A protein surface that mixes acidic, basic and nonpolar side chains poses an awkward problem: a binder has to cover the greasy parts without burying any charge unpaired. The surface here belonged to a DNA polymerase beta-like region from Methanospirillum, possibly one domain of a larger protein, and the binder was an antibody Fv.

Target sequence: MDTQAVDEVIDWFCRKLEESGIRVTMIVLFGSYAKNRISQHSDIDLAVITPDFENVHILDRIPMVSEAEWSTVRKFNVPLDLILLTPEEYEQEDSIRMSFVRQGKCMPVHA

Starting Fv: VH: QVQLQQSGAELVRPGTSVKVSCKASGYTNKYREFEWIKQRPGQGLEWIGVIDMNDDYINYNEKFRVKATLTADKSSSTAYMQLSSLTSDDSAVYFCARSPGDYWGQGTLVTVSA VL: DIVMTQAAPSVPVTPGESVSISCRSSKSSQSSSGDKYLFWFLQRPGQSPQVLIYRLSERASGVPDRFSGSGSGTAFTLRISRVEAEDVGVYYCMQLLDGQVTFGSGTRLEIK

This is the structural model for those sequences.
């Protein structure tokens, strides 16, 4: 999957998140797709940043995005690897994982 | 809370058609993808297809591509499944479910009898 | 066509025991992340199915931690530790692959 095709996936995913009632602050593309080192079998690594995860335990965040993820994976036949963050967590967490996310590309979010 | 309310049981004759409805309600009443699933008495679950109300995306299990027709009415948040050319093999409970299956309707029993 | 097979149609269990329910897909995911769009559902007698496990191993809200999912490639397992009477019913795996949804054949959990 090339970079233009990745942009289409992210646009669809963001729209499905918004249709689900999620206020998307930012989508960050990271990992192999962000570094343009794609294999045919690579997951698309995305961080979803929304205030709607505030005071929501990580296990309860998963079902909030599962319909959008499912719709996206069904349409494009490519797996997603999601990290689900509040804006505060994105700005303040200090971990190796967050280092990779912060090196990613902030993707355009459209209504 | 999201609820999926299906239409009532149907008793129909072979060779006719039937249309089952699934009305979504709940907080914000957002447009969603709906799965349709068949379960014959005492048998397992069988996926029929999916419809996305917003984007007219429809995908069928090839086994059901001729048997089933999925439609939706966005304004009423209602998904429909029409089964055509009914035979006794079509006698089953039919579920609608919100993708990926976190909410299910109560099921609609369709009985095809001579 | 993708076929999901649960080799055991029924599993008898004594309360307090642990059990594993197996599911196998006729087609492997080509993704480096494996087959993580594999789900588990429980259908209790007279009820609609309910989701237990999202995405291979992620428990749905309200599902006790004694339920766990695992697997890769074509082979997947639902493990239930310390089975309770309320766990009886039919367990289905379900996979999203190649734009298709496929349910497993089902495994009935029964108390001995």
């Amino acid at each position: 999957m090339d970079t233009q095709a990745v942009d289409e996936v992210i646009d669809w995913f963001c729209r499905k998140l918004e249709e689900s009632g999620i206020r998307v602050t930012m989508i960050v593309l990271f990992g192999s797709y962000a570094k343009n080192r794609i294999s045919q079998h690579s997951d698309i690594d995305l961080a979803v940043i929304t205030p709607d995860f505030e005071n929501v335990h990580i296990l309860d965040r998963i079902p909030m995005v599962s319909e959008a993820e499912w719709s996206t994976v069904r349409k494009f036949n490519v797996p997603l690897d999601l990290i689900l963050l509040t804006p505060e967590e994105y700005e303040q967490e200090d971990s190796i994982r967050m280092s990779f996310v912060r090196q990613g590309k902030c993707m355009p979010v459209h209504a | 809370q999201v609820q999926l309310q299906q239409s009532g049981a149907e008793l129909v004759r072979p060779g006719t058609s039937v249309k089952v409805s699934c009305k979504a309600s709940g907080y914000t009443n957002k447009y969603r993808e709906f799965e349709w699933i068949k379960q014959r008495p005492g048998q397992g679950l069988e996926w029929i297809g999916v419809i996305d109300m917003n984007d007219d995306y429809i995908n069928y299990n090839e086994k059901f591509r001729v048997k089933a027709t999925l439609t939706a009415d966005k304004s009423s948040s209602t998904a429909y499944m029409q089964l055509s050319s009914l035979t006794s093999d079509d006698s089953a409970v039919y579920f609608c479910a919100r993708s990926p299956g976190d909410y299910w309707g109560q099921g609609t029993l369709v009985t095809v009898s001579a | 066509d993708i076929v999901m097979t649960q080799a055991a149609p029924s599993v008898p269990v004594t309360p307090g025991e642990s059990v594993s329910i197996s599911c196998r897909s006729s087609k492997s995911s080509q993704s480096s992340s494996g087959d993580k769009y594999l789900f588990w559902f429980l259908q209790r007698p007279g009820q609609s199915p309910q989701v237990l496990i999202y995405r291979l191993s992620e428990r749905a809200s309200g599902v006790p931690d004694r339920f766990s999912g695992s697997g890769s490639g074509t082979a997947f397992t639902l493990r239930i530790s310390r089975v309770e009477a309320e766990d009886v019913g039919v367990y289905y795996c379900m996979q999203l692959l190649d734009g298709q949804v496929t349910f497993g054949s089902g495994t009935r959990l029964e108390i001995k």

Numbering runs sequentially along each chain, and each mutant was compared with the template, meaning the best design up to that point. All structures and binding effects were computed, and only experiment could confirm them.

The starting Fv had no reliable placement on the target, so its residues had no assignable partners. The first mutation was N to K at heavy position 54, in CDR-H2. It was predicted to impair binding. The complex remained ill-defined, leaving no contacts to explain why.

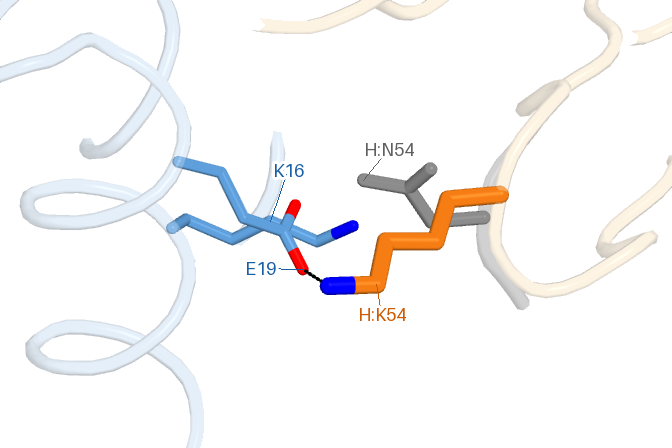
Heavy N to K at position 54 near target K16 and E19, with the old side chain gray, the new one orange and target residues blue. In every panel, a dashed line is a polar contact in that particular model; a bond that most other predictions lack is treated as absent in the text.

E to R at heavy position 33 reversed a charge in CDR-H1. This mutant was less likely to bind, by the model, and it also failed to settle on the target.

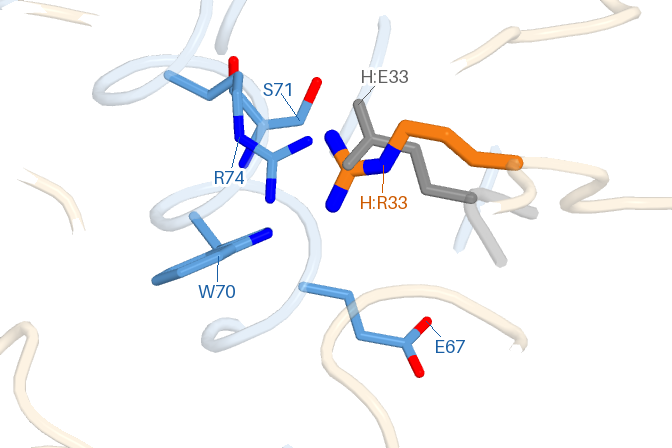
Heavy E to R at position 33, with target E67, W70, S71 and R74.

In CDR-L3, L to F at light position 96 exchanged a branched side chain for an aromatic ring. Weaker binding was predicted, with the orientation still uncertain.

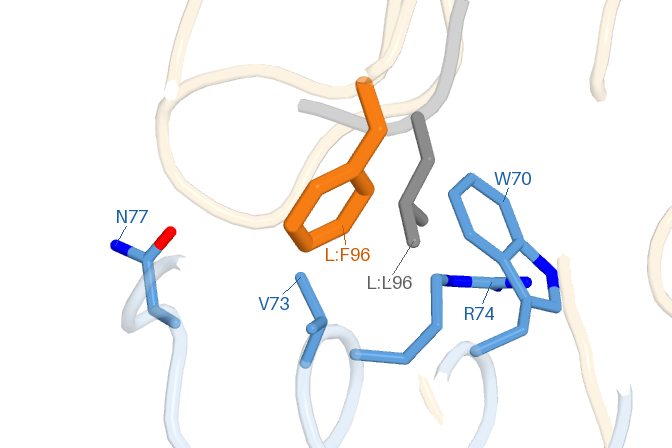
Light L to F at position 96, with target W70, V73, R74 and N77.

N to D at heavy position 54 added a negative charge with little change of shape. The model made binding less likely and gave no dependable pose. Neither charge had improved on the neutral amide.

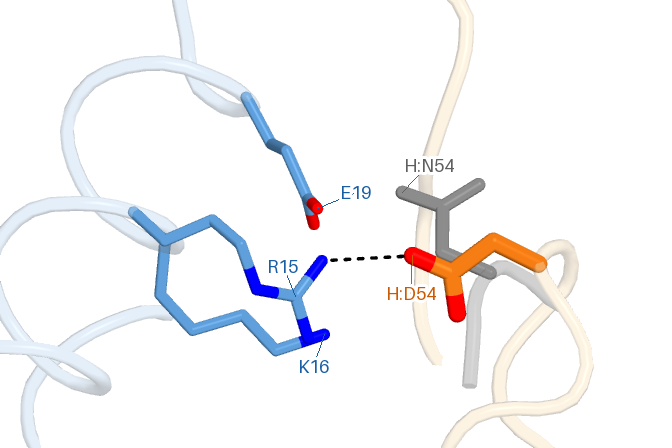
Heavy N to D at position 54, with target R15, K16 and E19.

E to R at light position 58 swapped acid for base in CDR-L2. The mutant was predicted to bind more weakly, but its placement was too doubtful to suggest a cause.

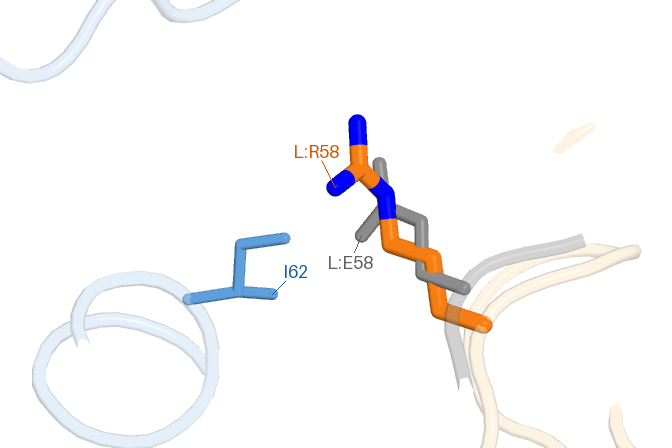
Light E to R at position 58, with target I62.

Y to L at light position 37 removed a ring and its hydroxyl from CDR-L1. Predicted binding suffered, again without a defined interface, and the starting Fv remained the template.

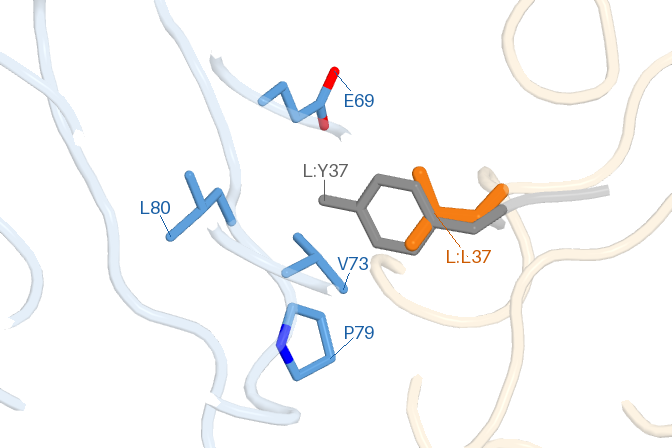
Light Y to L at position 37, with target E69, V73, P79 and L80.

K to D at heavy position 30 put a short acid in place of a long base in CDR-H1, where no partner could yet be assigned. The mutation was predicted to improve binding and was kept. A credible pose now emerged, with heavy D30 hydrogen-bonded to target E19, backbone to backbone. Since that bond did not involve the carboxylate, the side chain probably helped indirectly, through loop shape or overall charge.

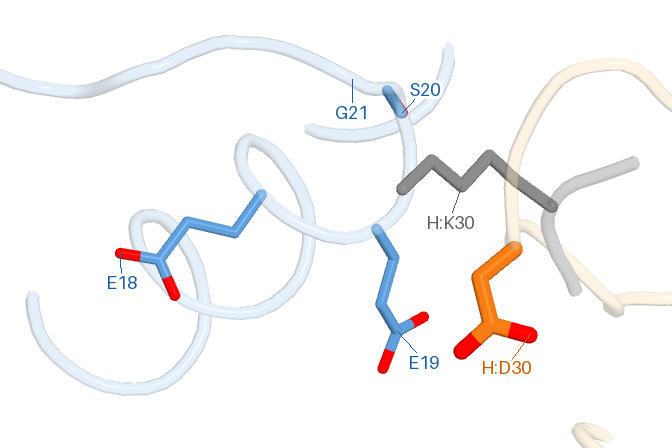
Heavy K to D at position 30, with target E18, E19, S20 and G21.

G to S at light position 99 altered a CDR-L3 residue that only grazed target R74 and N77. The mutant was predicted to bind more tightly and became the template. The serine made a hydrogen bond to the backbone of target R74, suggesting that there was room for a small polar group that glycine could not supply.

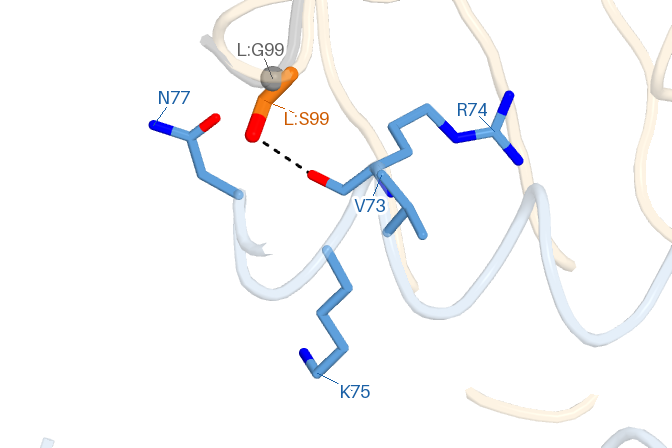
Light G to S at position 99, with target V73, R74, K75 and N77.

Next came Y to V at light position 37. In the template, this tyrosine lay against target E69, V73 and P79 and hydrogen-bonded to E69 and the backbone of L80. The mutant was far less likely to bind, by the model. The Fv adopted another pose, in which the valine merely brushed target Q103. Tyrosine apparently served as an anchor by combining a broad ring with a hydroxyl, which neither valine nor the earlier leucine could offer.

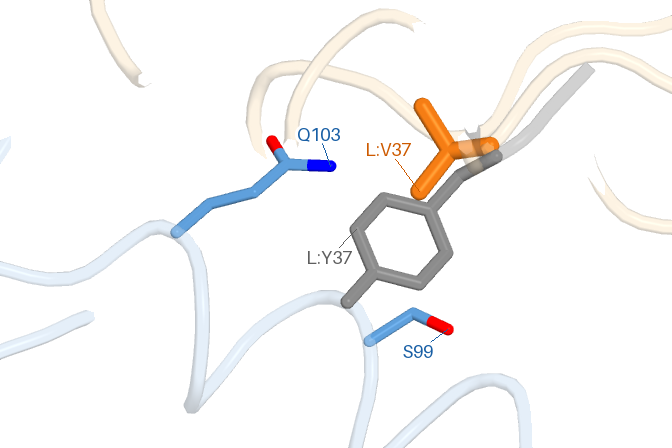
Light Y to V at position 37, with target S99 and Q103 and the template superposed on the mutant's pose.

Q to P at light position 30 changed a CDR-L1 residue with no persistent target contact. Tighter binding was predicted, so the proline was carried forward. It rested against target H41, and its ring may also have stiffened the loop in a useful conformation.

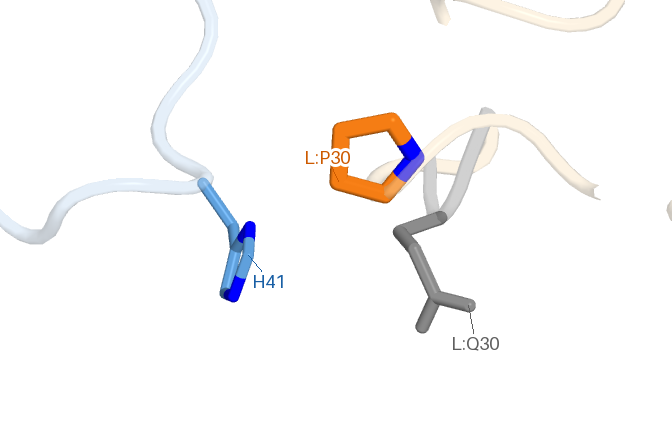
Light Q to P at position 30, with target H41.

S to Y at light position 99 replaced the serine that packed against target R74 and bonded to its backbone. This was predicted to impair binding severely. The Fv shifted, placing the tyrosine against target F30, G31, K35 and F100. The ring was probably too large for the original niche.

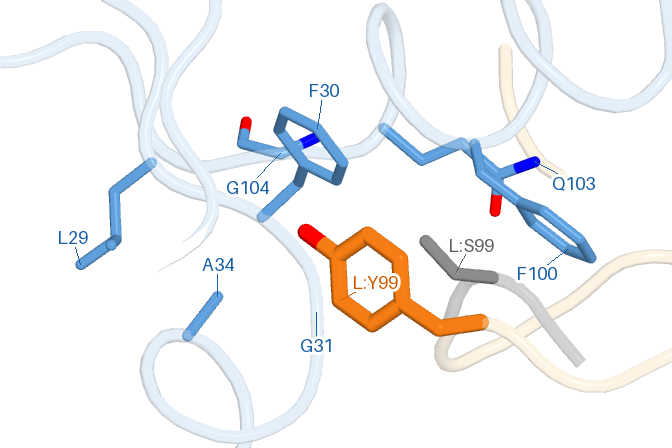
Light S to Y at position 99, with target F30, G31 and F100 and the template superposed on the mutant's pose.

S to D at light position 99 gave the same neighbor of target R74 a charge with little added bulk. Predicted binding was again much weaker. In a changed pose, the aspartate formed a salt bridge with target K35 and touched F100. A carboxylate cannot donate a hydrogen bond to a backbone carbonyl, as the serine presumably did. Taken together, the variants suggested a need for a small, neutral donor.

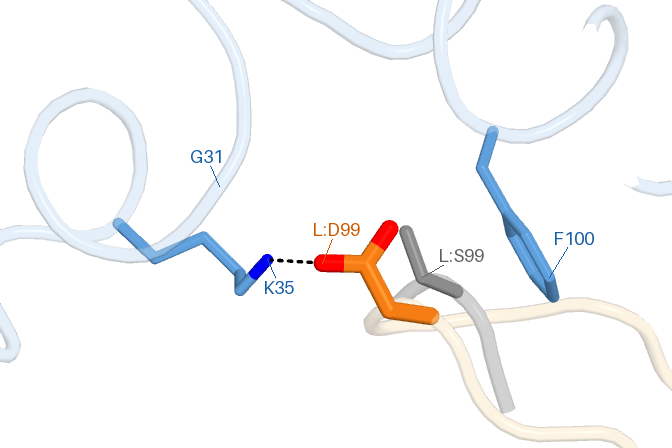
Light S to D at position 99, with target G31, K35 and F100 and the template superposed on the mutant's pose.

One mutant combined E to V at heavy position 33 with S to Y at light position 33. The glutamate had formed a salt bridge with target R74 and a hydrogen bond with S71, while the serine had bonded to target D43. Together they made binding much less likely, by the model. The valine scarcely reached R74, and the tyrosine lay on target V73, N77 and P79, hydrogen-bonding to N77. Light K36 gained a salt bridge to target D43, but light S31 lost its bond to D43 and light R55 its packing on target I62. The new contacts seemingly could not repay the broken polar ones, although neither mutation could be blamed individually.

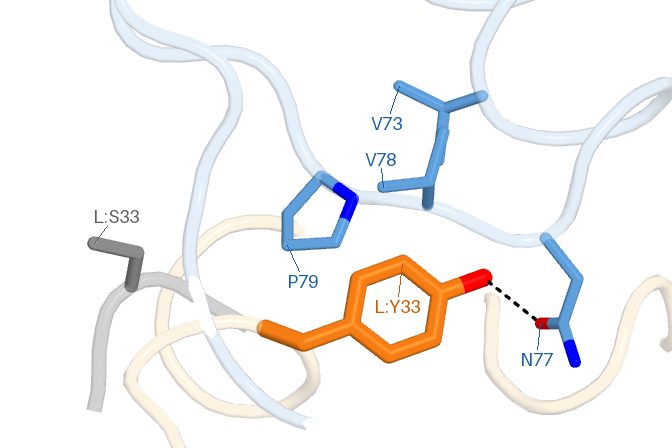
Light S to Y at position 33, with target V73, N77, V78 and P79 and the template superposed on the mutant's pose.

Another paired G to L at heavy position 101, a CDR-H3 residue without a lasting contact, with G to A at light position 34, which just reached target P79. This mutant was predicted to bind more tightly, and both mutations entered the template. The alanine packed against P79, and although the leucine still had no stable partner, neighboring heavy P100 gained packing on target E67. Better nonpolar contact or less flexible loops could account for the gain, but the two contributions were not separated.

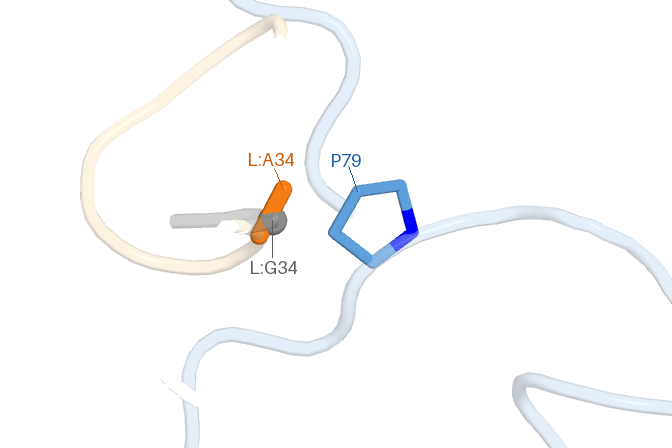
Light G to A at position 34, with target P79.

D to E at heavy position 55 lengthened a CDR-H2 acid that lay on target W12 and formed salt bridges with R15 and K16, close to the like charge of E19. The mutation was predicted to impair binding and was dropped. The glutamate held no consistent contact, and heavy N54 lost its packing on target E19, although light Y54 and S99 gained packing on target I62 and R74, respectively. The extra methylene probably put the charge out of register with the basic pair.

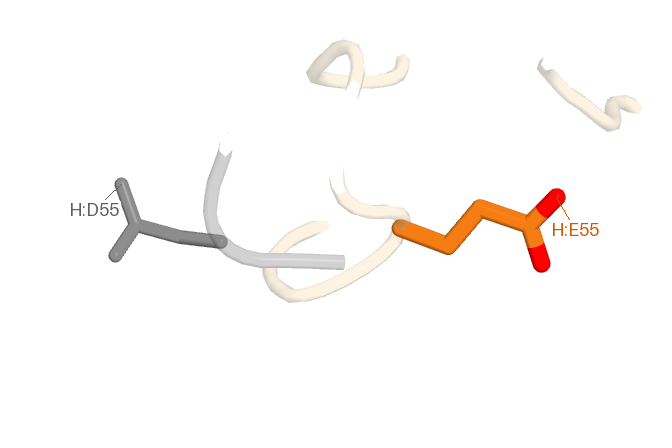
Heavy D to E at position 55, with the template superposed on the mutant's pose and no target residue near enough to draw.

The best design therefore carried heavy D30 and L101 with light P30, A34 and S99. It was far more likely to bind than the starting Fv, by the model, and its interface was confidently predicted.

Final Fv: VH: QVQLQQSGAELVRPGTSVKVSCKASGYTNDYREFEWIKQRPGQGLEWIGVIDMNDDYINYNEKFRVKATLTADKSSSTAYMQLSSLTSDDSAVYFCARSPLDYWGQGTLVTVSA VL: DIVMTQAAPSVPVTPGESVSISCRSSKSSPSSSADKYLFWFLQRPGQSPQVLIYRLSERASGVPDRFSGSGSGTAFTLRISRVEAEDVGVYYCMQLLDSQVTFGSGTRLEIK

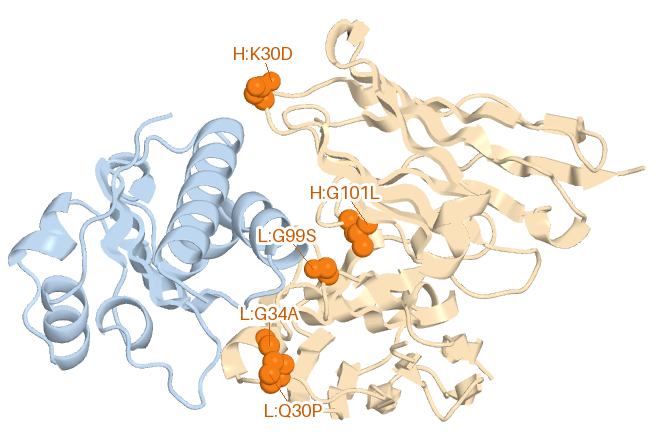
The final complex, with the target pale blue, the binder pale orange and side chains that differ from the start as orange spheres.

For this target, the predictions favored a nonpolar center ringed by accurately placed charges. Target W70 was covered by heavy P100 and light F39, M94, L96 and V101, while light Y37 supplied both a ring and a hydroxyl to the patch around target E69, V73 and P79. Acids met the target's bases: heavy E33 and E35 at R74, heavy D52 at K16, and the short heavy D55 at R15 and K16. Conversely, heavy R98 and light R55 paired with target E67 and E69. Heavy D30 and Y31 held target E19 through their backbones, with neutral heavy N54 alongside.

At the edges, the predictions favored compact residues: serine at light 99 for the backbone of target R74, serines at light 31 and 33 for target D43, and alanine at light 34 against target P79, though the last was tested only in a pair. Proline at light 30 was also favored, even though its contact with target H41 was absent from the final model. They argued against aliphatic replacements for light Y37, bulk or negative charge at light 99, a longer acid at heavy 55, and giving up the acid at heavy 33. New contacts counted for little when they came at the expense of established ones.